# An antibody Fv against an EthD family reductase

A valine with an accessible backbone marks this site on the EthD family reductase of Arthrobacter yangruifuii. It lies in a strand flanked by loops and helices, offering both hydrogen bonds and a nonpolar side chain. None of these binders has been made or assayed, so all structures and outcomes are predictions.

Target: MQTLVVLYGHPLDHDAFRHHFTTVHLPLARNIPGIRNYRHSHQLTGTEGTAPYFALFEADFDDERAMREAMTTAEGQLANADIPHFASGGVTVFTYRR

Starting Fv: VH: QVQLVQSGAEVKKPGASVKVSCKASGYNFDNYFYSWVRQAPGQGLEWMGWILPLLDHTNYAQKLQGRVTMTTDTSTSTAYMELRSLRSDDTAVYYCARIKNLEFIKFDLWGRGTLVTVSS VL: DIQMTQSPSSVSASVGDRVTITCRASQGISKHLAWYQQKPGKAPKLLIYAADKLQSGVPSRFSGSGSGTDFTLTISSLQPEDFATYYCQQGLGMRATFGGGTKVEIK

Computed backbone of the complex, before any changes:
């Protein structure tokens, strides 16, 4: 099981981010082929103050190959192309194996 | 050692294409974005775009949209930039650079640059 | 894309001088700004990121400040190795734009 993680930096407009993320981006991300499970939050809390990231998305795939193939699909490309429309604070992207 | 090694200088005629390579060593290639920045003689720095190998995703400077293609080969830890329909004002040093994430874009590792000369 | 106006275009200074370089963004960019030093024939070198964070290995005489549209790089006491060209770079919205550069020359 390979998990893709996207951490979102603090955007210029928190409410605009939450609205677009929930109503536009999540529907696009859910359509990416090969996702087994996914989870997200835009309610991150820091242990000693403001969290270093504003939001989180994680998606599980069978393996790294399945993940990379999913990202090359039209659905994967569409989801990636949407990120600049709401993520003014930028992204950090990484994976881990479970 | 952590470094980016670029291909050698190129001389091209107007209308041709050029493809510059940037080989990463000493770290995990897939964990970073790769960006290209060019500098014409005596001029400032111009961002051309970036590629994320992990998601096969690119973002190009508006001025270059349609003329530039950025690709990677994960098996060789190499990033590529191809610029088509070359003009004399594309004469520049082309740098590759690394970005860890896009929250606070910083180019923390640079190649030494590749001179591309476009002349008749 | 966001335009960056960097000033002055050049400055003549002596060793030991305090040097201040400014950048103005065409719109608010929060703290999404970095500063670079470039010497002739060399690749740029990162000095400051996130407007005010010192990159590892960079001398503490370099500092950055600002948020929103107006940003400043300060060299508190100019050293011989600091004669170079300096660039700001905005990074809001996962795109980048460089300022026009400031050449710091020996007086």
């Amino acid at each position: 099981m390979q998990t893709l993680v996207v951490l979102y930096g603090h955007p210029l407009d928190h409410d605009a981010f939450r609205h677009h993320f929930t109503t536009v981006h999540l529907p696009l991300a859910r359509n990416i082929p090969g996702i087994r499970n996914y989870r997200h939050s835009h309610q991150l809390t820091g242990t000693e103050g403001t969290a270093p990231y504003f939001a989180l998305f994680e998606a599980d795939f069978d393996d790294e190959r399945a993940m990379r193939e999913a990202m090359t699909t039209a659905e994967g490309q569409l989801a990636n192309a949407d990120i600049p429309h709401f993520a003014s604070g930028g992204v950090t992207v990484f994976t881990y194996r479970r | 050692q952590v470094q980016l090694v670029q291909s050698g200088a190129e001389v091209k005629k107007p209308g041709a294409s050029v493809k510059v390579s940037c080989k990463a060593s000493g770290y995990n290639f897939d964990n970073y974005f790769y960006s290209w920045v060019r500098q014409a003689p005596g001029q400032g720095l111009e961002w051309m775009g970036w590629i994320l190998p992990l998601l096969d995703h690119t973002n190009y400077a508006q001025k270059l949209q349609g003329r530039v293609t950025m690709t990677t080969d994960t098996s060789t830890s190499t990033a590529y930039m191809e610029l088509r329909s070359l003009r004399s004002d594309d004469t520049a040093v082309y740098y590759c650079a690394r970005i860890k994430n896009l929250e606070f874009i910083k180019f923390d590792l640079w190649g030494r640059g590749t001179l591309v000369t476009v002349s008749s | 894309d966001i335009q960056m106006t960097q000033s002055p275009s050049s400055v003549s200074a002596s060793v030991g001088d305090r040097v201040t370089i400014t950048c103005r963004a065409s719109q608010g960019i929060s703290k999404h700004l970095a500063w670079y030093q470039q010497k002739p024939g060399k690749a740029p070198k990162l000095l400051i990121y996130a407007a005010d964070k010192l990159q590892s290995g960079v001398p503490s005489r370099f500092s950055g400040s600002g948020s929103g549209t107006d940003f400043t790089l300060t060299i508190s006491s100019l050293q011989p190795e600091d004669f170079a060209t300096y660039y700001c770079q905005q990074g809001l919205g996962m795109r980048a734009t460089f300022g026009g550069g400031t050449k710091v020359e020996i007086k």

Numbering is sequential along each chain. Binder residues carry VH or VL, and all others belong to the target. Each mutant is compared with the parent sequence, the best design so far.

## The heavy-chain loops along the strand and helices

What happens with VH L52S and L102S? The pair is computed to be strongly unfavorable, leaving no reliable binding pose. In the parent sequence, VH Leu52 (CDR-H2) rests on Val93, while VH Leu102 (CDR-H3) covers Val91 and pairs with its backbone. Serines probably bury too little of this nonpolar surface.

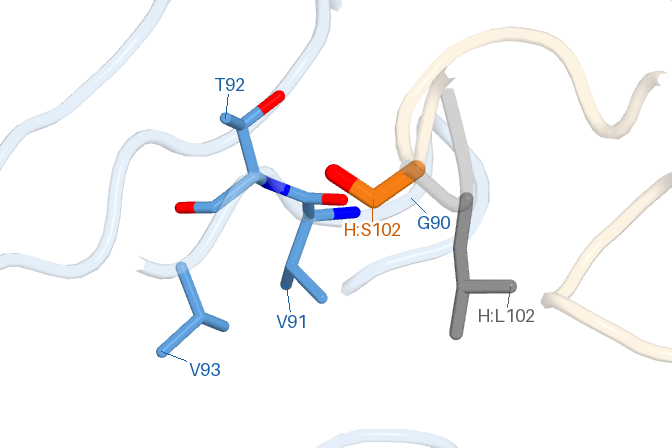
VH L102S is overlaid on the parent pose near Val91 and Val93, with the old side chain gray, the new orange and target residues blue. Dashes in these pictures mark polar contacts in a single prediction; the text counts only contacts that most of the models share.

How do VH D56W and N101R fare? They are computed to be highly unfavorable, and the Fv cannot be placed with confidence. The backbone of VH Asp56 originally bonds to Gln77, and VH Asn101 lies against Thr92. Either larger replacement might crowd the interface.

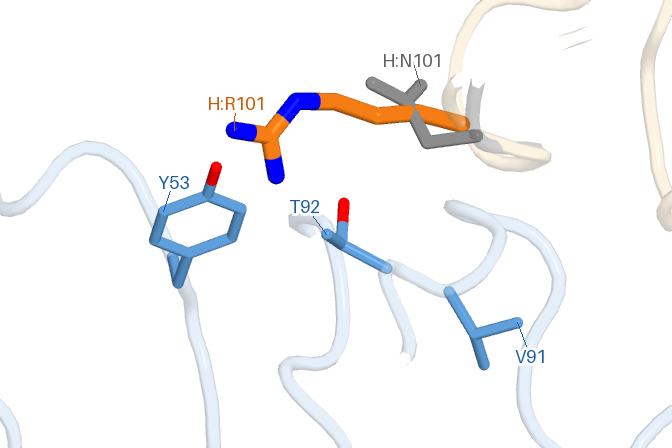
VH N101R is overlaid on the parent pose near Tyr53, Val91 and Thr92.

What about VH N101D with L102Y? This mutant is computed to be very unfavorable, with no dependable pose. It would put a charge beside Thr92 and a ring against Val91, either of which could disturb pairing with the strand.

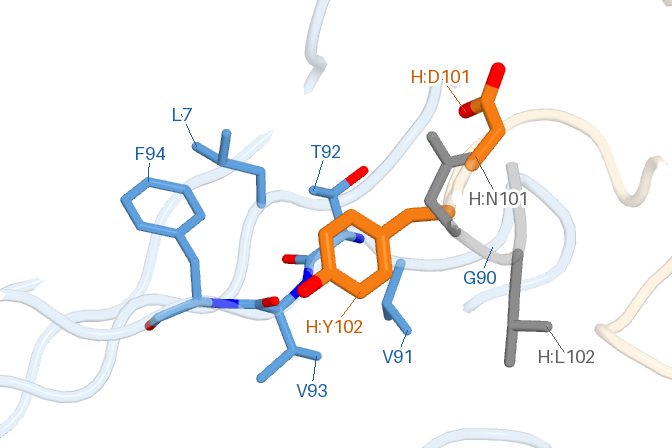
VH N101D and L102Y are superimposed on the parent pose beside Val91 and Thr92.

What does VH D56E do alone? It is computed to be strongly unfavorable, and no clear complex emerges. Glutamate keeps the charge, and the original bond to Gln77 uses the binder's backbone, so the contacts do not explain the loss.

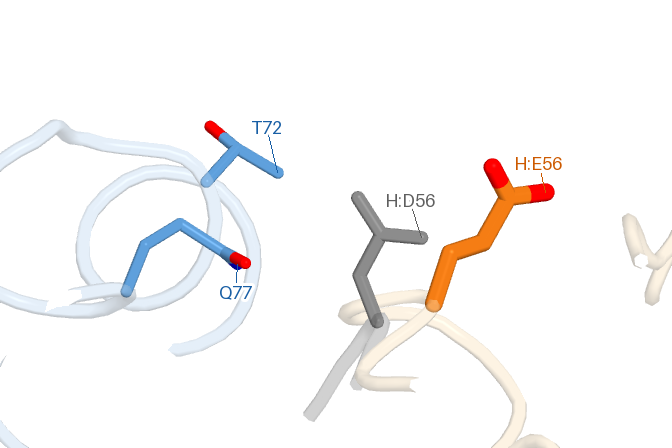
VH D56E is overlaid on the parent pose near Thr72 and Gln77.

How does CDR-H3 respond to VH N101Q and L102I? The combination is computed to be highly unfavorable, leaving the pose uncertain. Both substitutions preserve chemical class, which suggests that length beside Thr92 or branching beside Val91 matters.

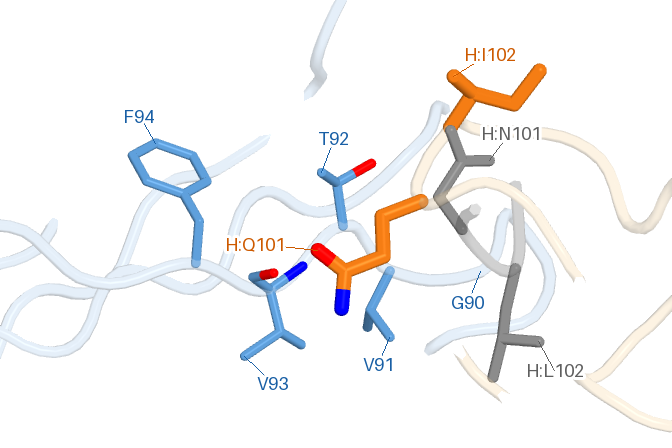
VH N101Q and L102I are laid onto the parent pose along Val91, Thr92 and Val93.

What follows from VH L54F? It is computed to be very unfavorable, without a trustworthy pose. VH Leu54 nestles among Met67, Phe94 and Thr95, where a rigid aromatic ring may not fit.

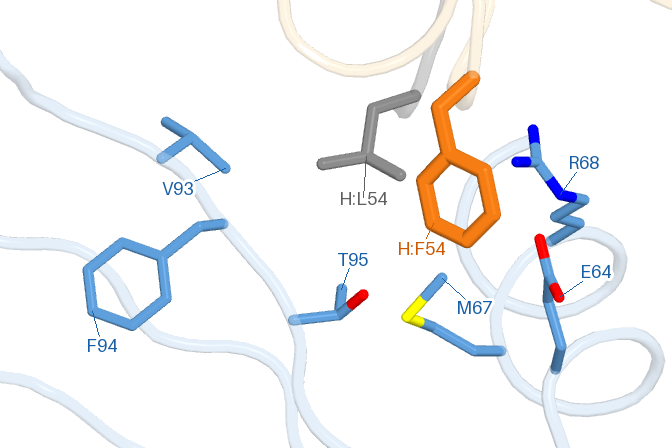
VH L54F is overlaid on the parent pose among Met67, Phe94 and Thr95.

## The rim and the central valine

What is the effect of VH P53L with VL S30T? Together they are computed to be strongly unfavorable, and placement becomes unreliable. VH Pro53 only grazes Arg68, as VL Ser30 does Leu12. These contacts explain little, though proline may help shape CDR-H2.

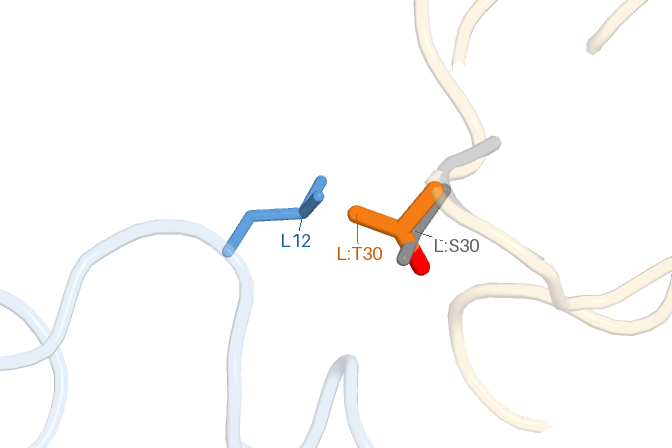
VL S30T is shown beside Leu12.

And VH L102W by itself? This substitution is computed to be highly unfavorable, yielding no convincing complex. Tryptophan is hydrophobic but much larger than leucine, so packing and backbone pairing at Val91 seem to require a particular shape.

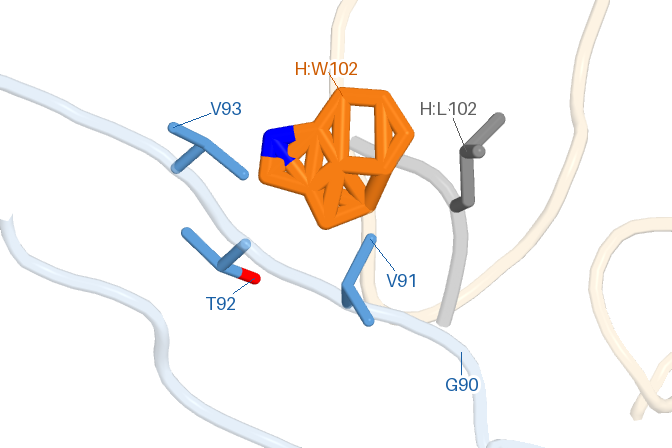
VH L102W appears with Gly90, Val91, Thr92 and Val93.

## The helix around Asn80

How does VH H57Q compare? It is computed to be favorable and joins the parent sequence. Histidine lies against Asn80 and bonds to its backbone. Glutamine keeps the packing and bonds instead to Gln77 and the Ala81 backbone, perhaps anchoring the helix better. Nearby, VH Leu54 gains Leu4 and VH Asp56 adds a bond to Gln77, while VH Leu55 loses Met71 and VH Glu103 loses its hold on Val91 and Thr92.

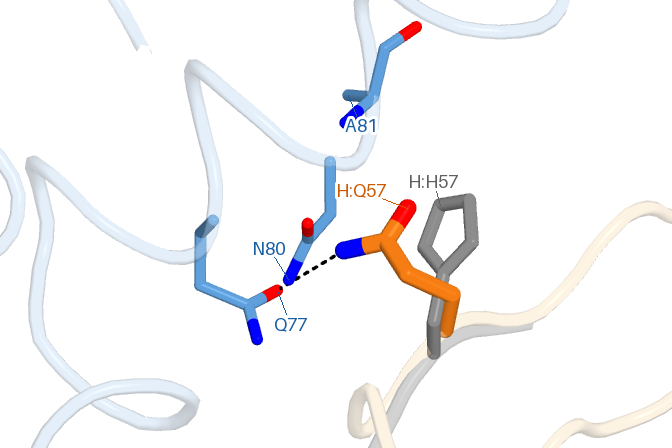
VH H57Q is shown with Gln77, Asn80 and Ala81.

What comes of VH Q57R with VL G93T? The result is computed to be very unfavorable, with no settled pose. Arginine may not reproduce glutamine's helix contacts. Alternatively, threonine may strain CDR-L3, where flexible VL Gly93 pairs with the Ser88 backbone.

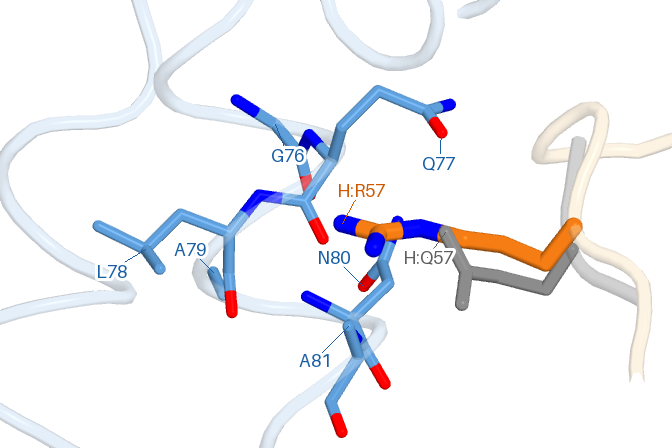
VH Q57R is overlaid on the parent pose near Gln77, Asn80 and Ala81.

What does VL M94L change? It is computed to be strongly unfavorable, and the pose becomes doubtful. Methionine fits among Ile83, Pro84, Gly90 and Val91, a space that shorter, branched leucine probably cannot fill in the same way.

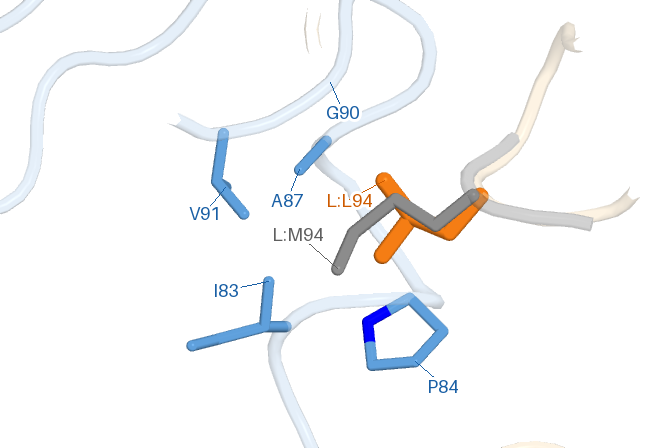
VL M94L appears among Ile83, Pro84, Gly90 and Val91.

## CDR-H2 and the light-chain edge

How do VH L52F and Q57H perform? They are computed to be highly unfavorable. Phenylalanine still touches Val93, and histidine regains its bond to Asn80 at the expense of those to Gln77 and Ala81. VH Leu54 loses Leu4, Val93 and Phe94, suggesting a shifted loop, though the substitutions' effects cannot be separated.

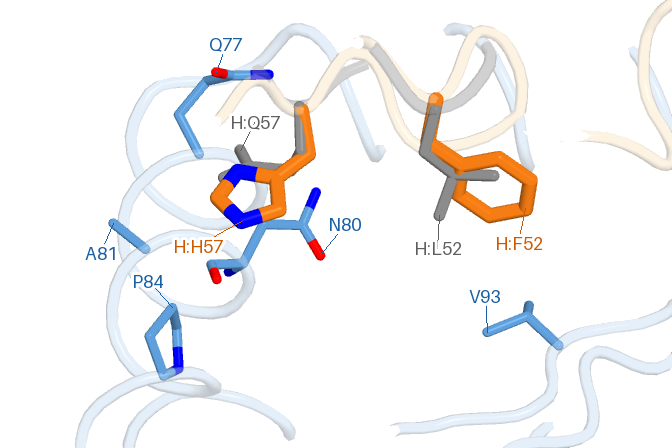
VH L52F and Q57H are shown with Val93, Gln77 and Asn80.

What about VH L52N with VL G28L? This pair is computed to be very unfavorable. Asparagine gives up Val93, while VL position 28 merely brushes Leu12 before and after. VH Leu54 again loses Leu4, Val93 and Phe94. New contacts from VH Leu55 to Met71 and VH Gln57 to the Asn80 backbone apparently cannot compensate.

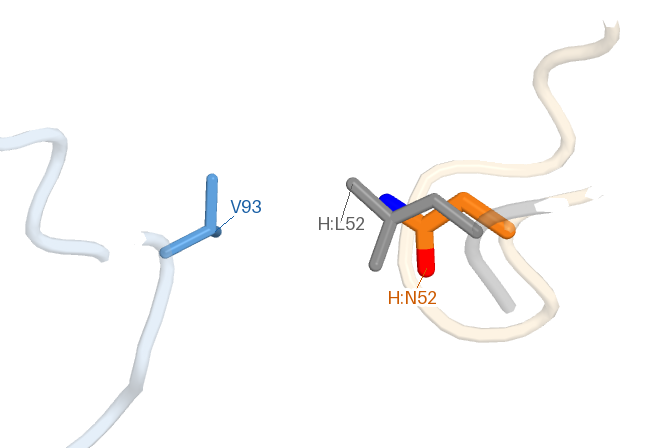
VH L52N is shown beside Val93.

Where do VH L52I and L54P lead? The mutant is computed to be strongly unfavorable and lacks a credible pose. Isoleucine alters the branching against Val93. Proline restricts the backbone and may forfeit leucine's reach to Leu4 and the strand from Val93 to Thr95.

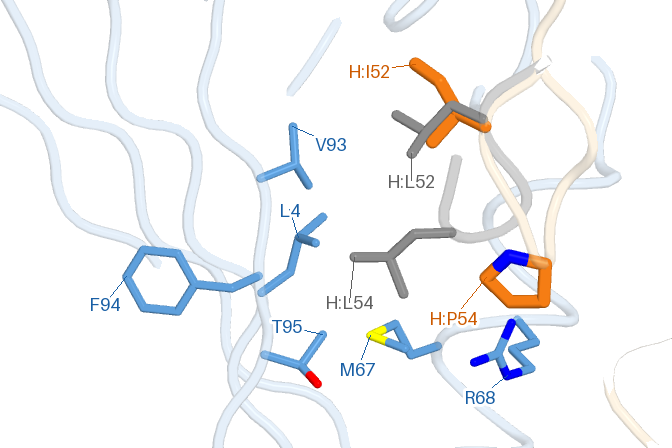
VH L52I and L54P are overlaid on the parent pose near Leu4, Val93 and Thr95.

How do VH D56R and VL L92I fare? They are computed to be roughly neutral and are not kept. Arginine retains the backbone bond to Gln77 and trades aspartate's side-chain bond for packing against Met71 and Thr72. VL Ile92 keeps Leu12 but loses Ser88. A negative charge at VH position 56 thus seems dispensable.

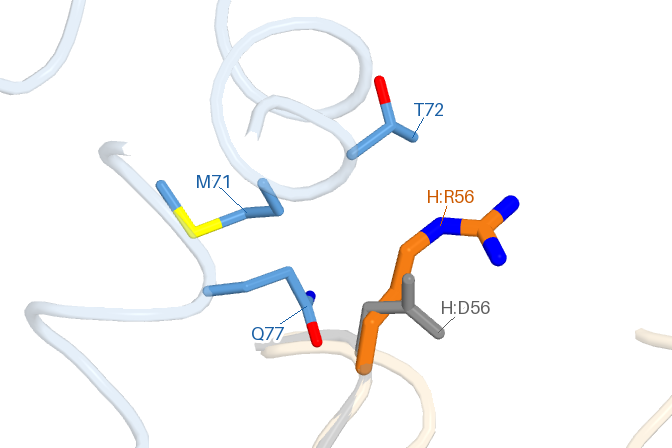
VH D56R appears with Met71, Thr72 and Gln77.

## The Tyr53 loop and the helix face

What happens with VH I99T and E103R? The pair is computed to be favorable, and both are carried forward. VH position 99 makes no lasting target contact in either form. VH Glu103 only skims the target in this parent, whereas arginine lies against Gly9 and Tyr53, bonds to the Pro52 backbone and pairs its own backbone with that of Val91. These contacts plausibly help, but an indirect contribution from threonine remains possible.

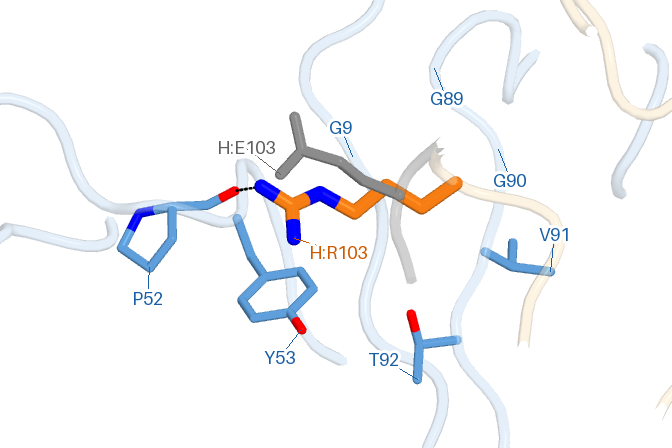
VH E103R is shown with Gly9, Pro52, Tyr53 and Val91.

What do VH Q57F and VL G28I bring? They are computed to be strongly favorable, and both enter the parent sequence. Phenylalanine gives up Gln77 and Ala81 to lie across Asn80 and Ile83, while VL Ile28 still only grazes Leu12. VH Leu102 gains packing against Val91, although VH Leu54 loses it at Val93 and Phe94, and VH Leu55 at Asn80. Covering nonpolar Ile83 may outweigh the lost hydrogen bond, but neither substitution is tested alone.

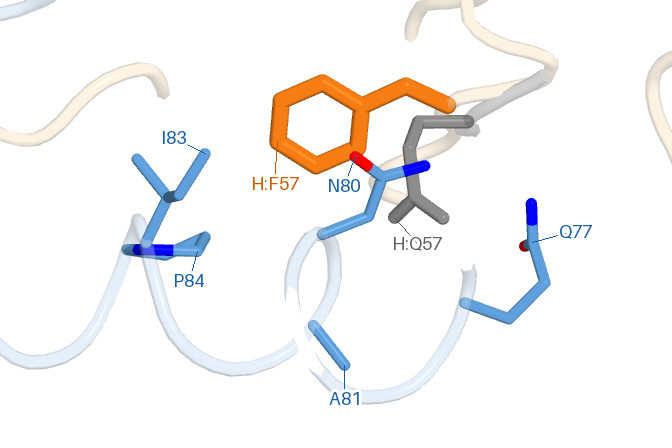
VH Q57F appears with Gln77, Asn80, Ala81 and Ile83.

How do VH F57Y and R103K compare? The change is computed to be about neutral, so the parent sequence stays. Tyrosine keeps the ring's packing and adds a bond to the Asn80 backbone, while VH Leu55 loses its own bond to Asn80 and its contact with Val93. Lysine preserves the bonds to Pro52 and Val91 and the Tyr53 contact, suggesting that either long, basic side chain suits this spot.

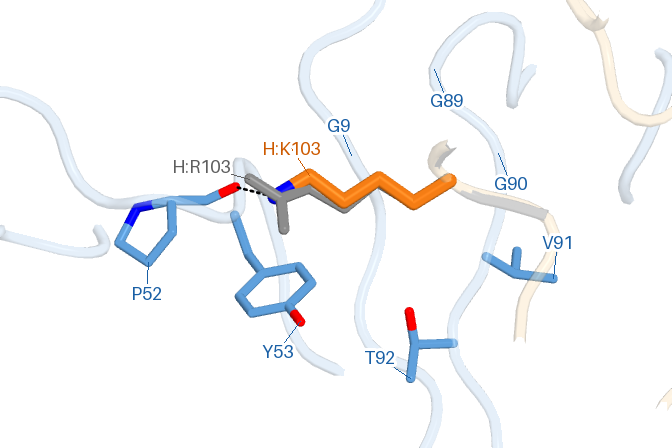
VH R103K is shown with Pro52, Tyr53 and Val91.

## The whole interface

The best design carries VH H57F, I99T and E103R with VL G28I, and is computed to be far more favorable than the start.

Its sequence: VH: QVQLVQSGAEVKKPGASVKVSCKASGYNFDNYFYSWVRQAPGQGLEWMGWILPLLDFTNYAQKLQGRVTMTTDTSTSTAYMELRSLRSDDTAVYYCARTKNLRFIKFDLWGRGTLVTVSS VL: DIQMTQSPSSVSASVGDRVTITCRASQIISKHLAWYQQKPGKAPKLLIYAADKLQSGVPSRFSGSGSGTDFTLTISSLQPEDFATYYCQQGLGMRATFGGGTKVEIK

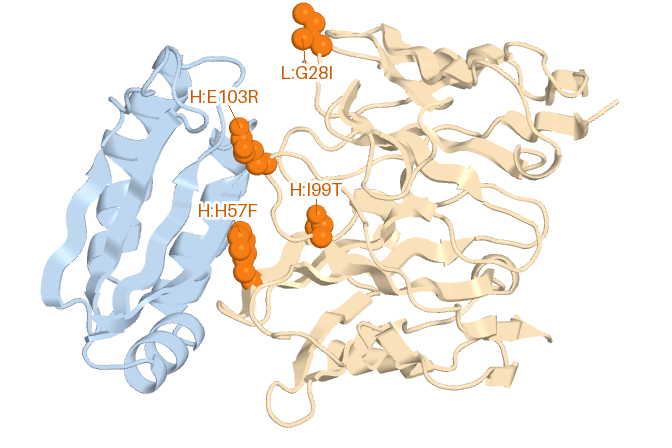
The final complex shows the target in pale blue, the binder in pale orange and the side chains that differ from the start as orange spheres.

The predictions favor a closely fitted aliphatic core: VH Leu102 on Val91, VH Leu52 on Val93, VH Leu54 by Thr95, and VL Met94 among Ile83, Pro84 and Val91. The modelled interface also retains VL Gly93 paired with Ser88, VH Leu55 against Leu4 and Met71, and a salt bridge from VH Asp30 to Arg68, though the latter two positions are never varied.

Around this core, they favor an aromatic ring at VH position 57, over Asn80 and Ile83, and a long, basic side chain at VH position 103, reaching Pro52 and Tyr53. Both preferences are inferred from paired substitutions.

They argue against aromatic bulk at VH positions 54 and 102, glutamate at VH position 56 and leucine at VL position 94. Every mutant that replaces VH Leu52, Leu54, Asn101 or Leu102 is predicted to do much worse, so even conservative substitutions along the strand call for caution.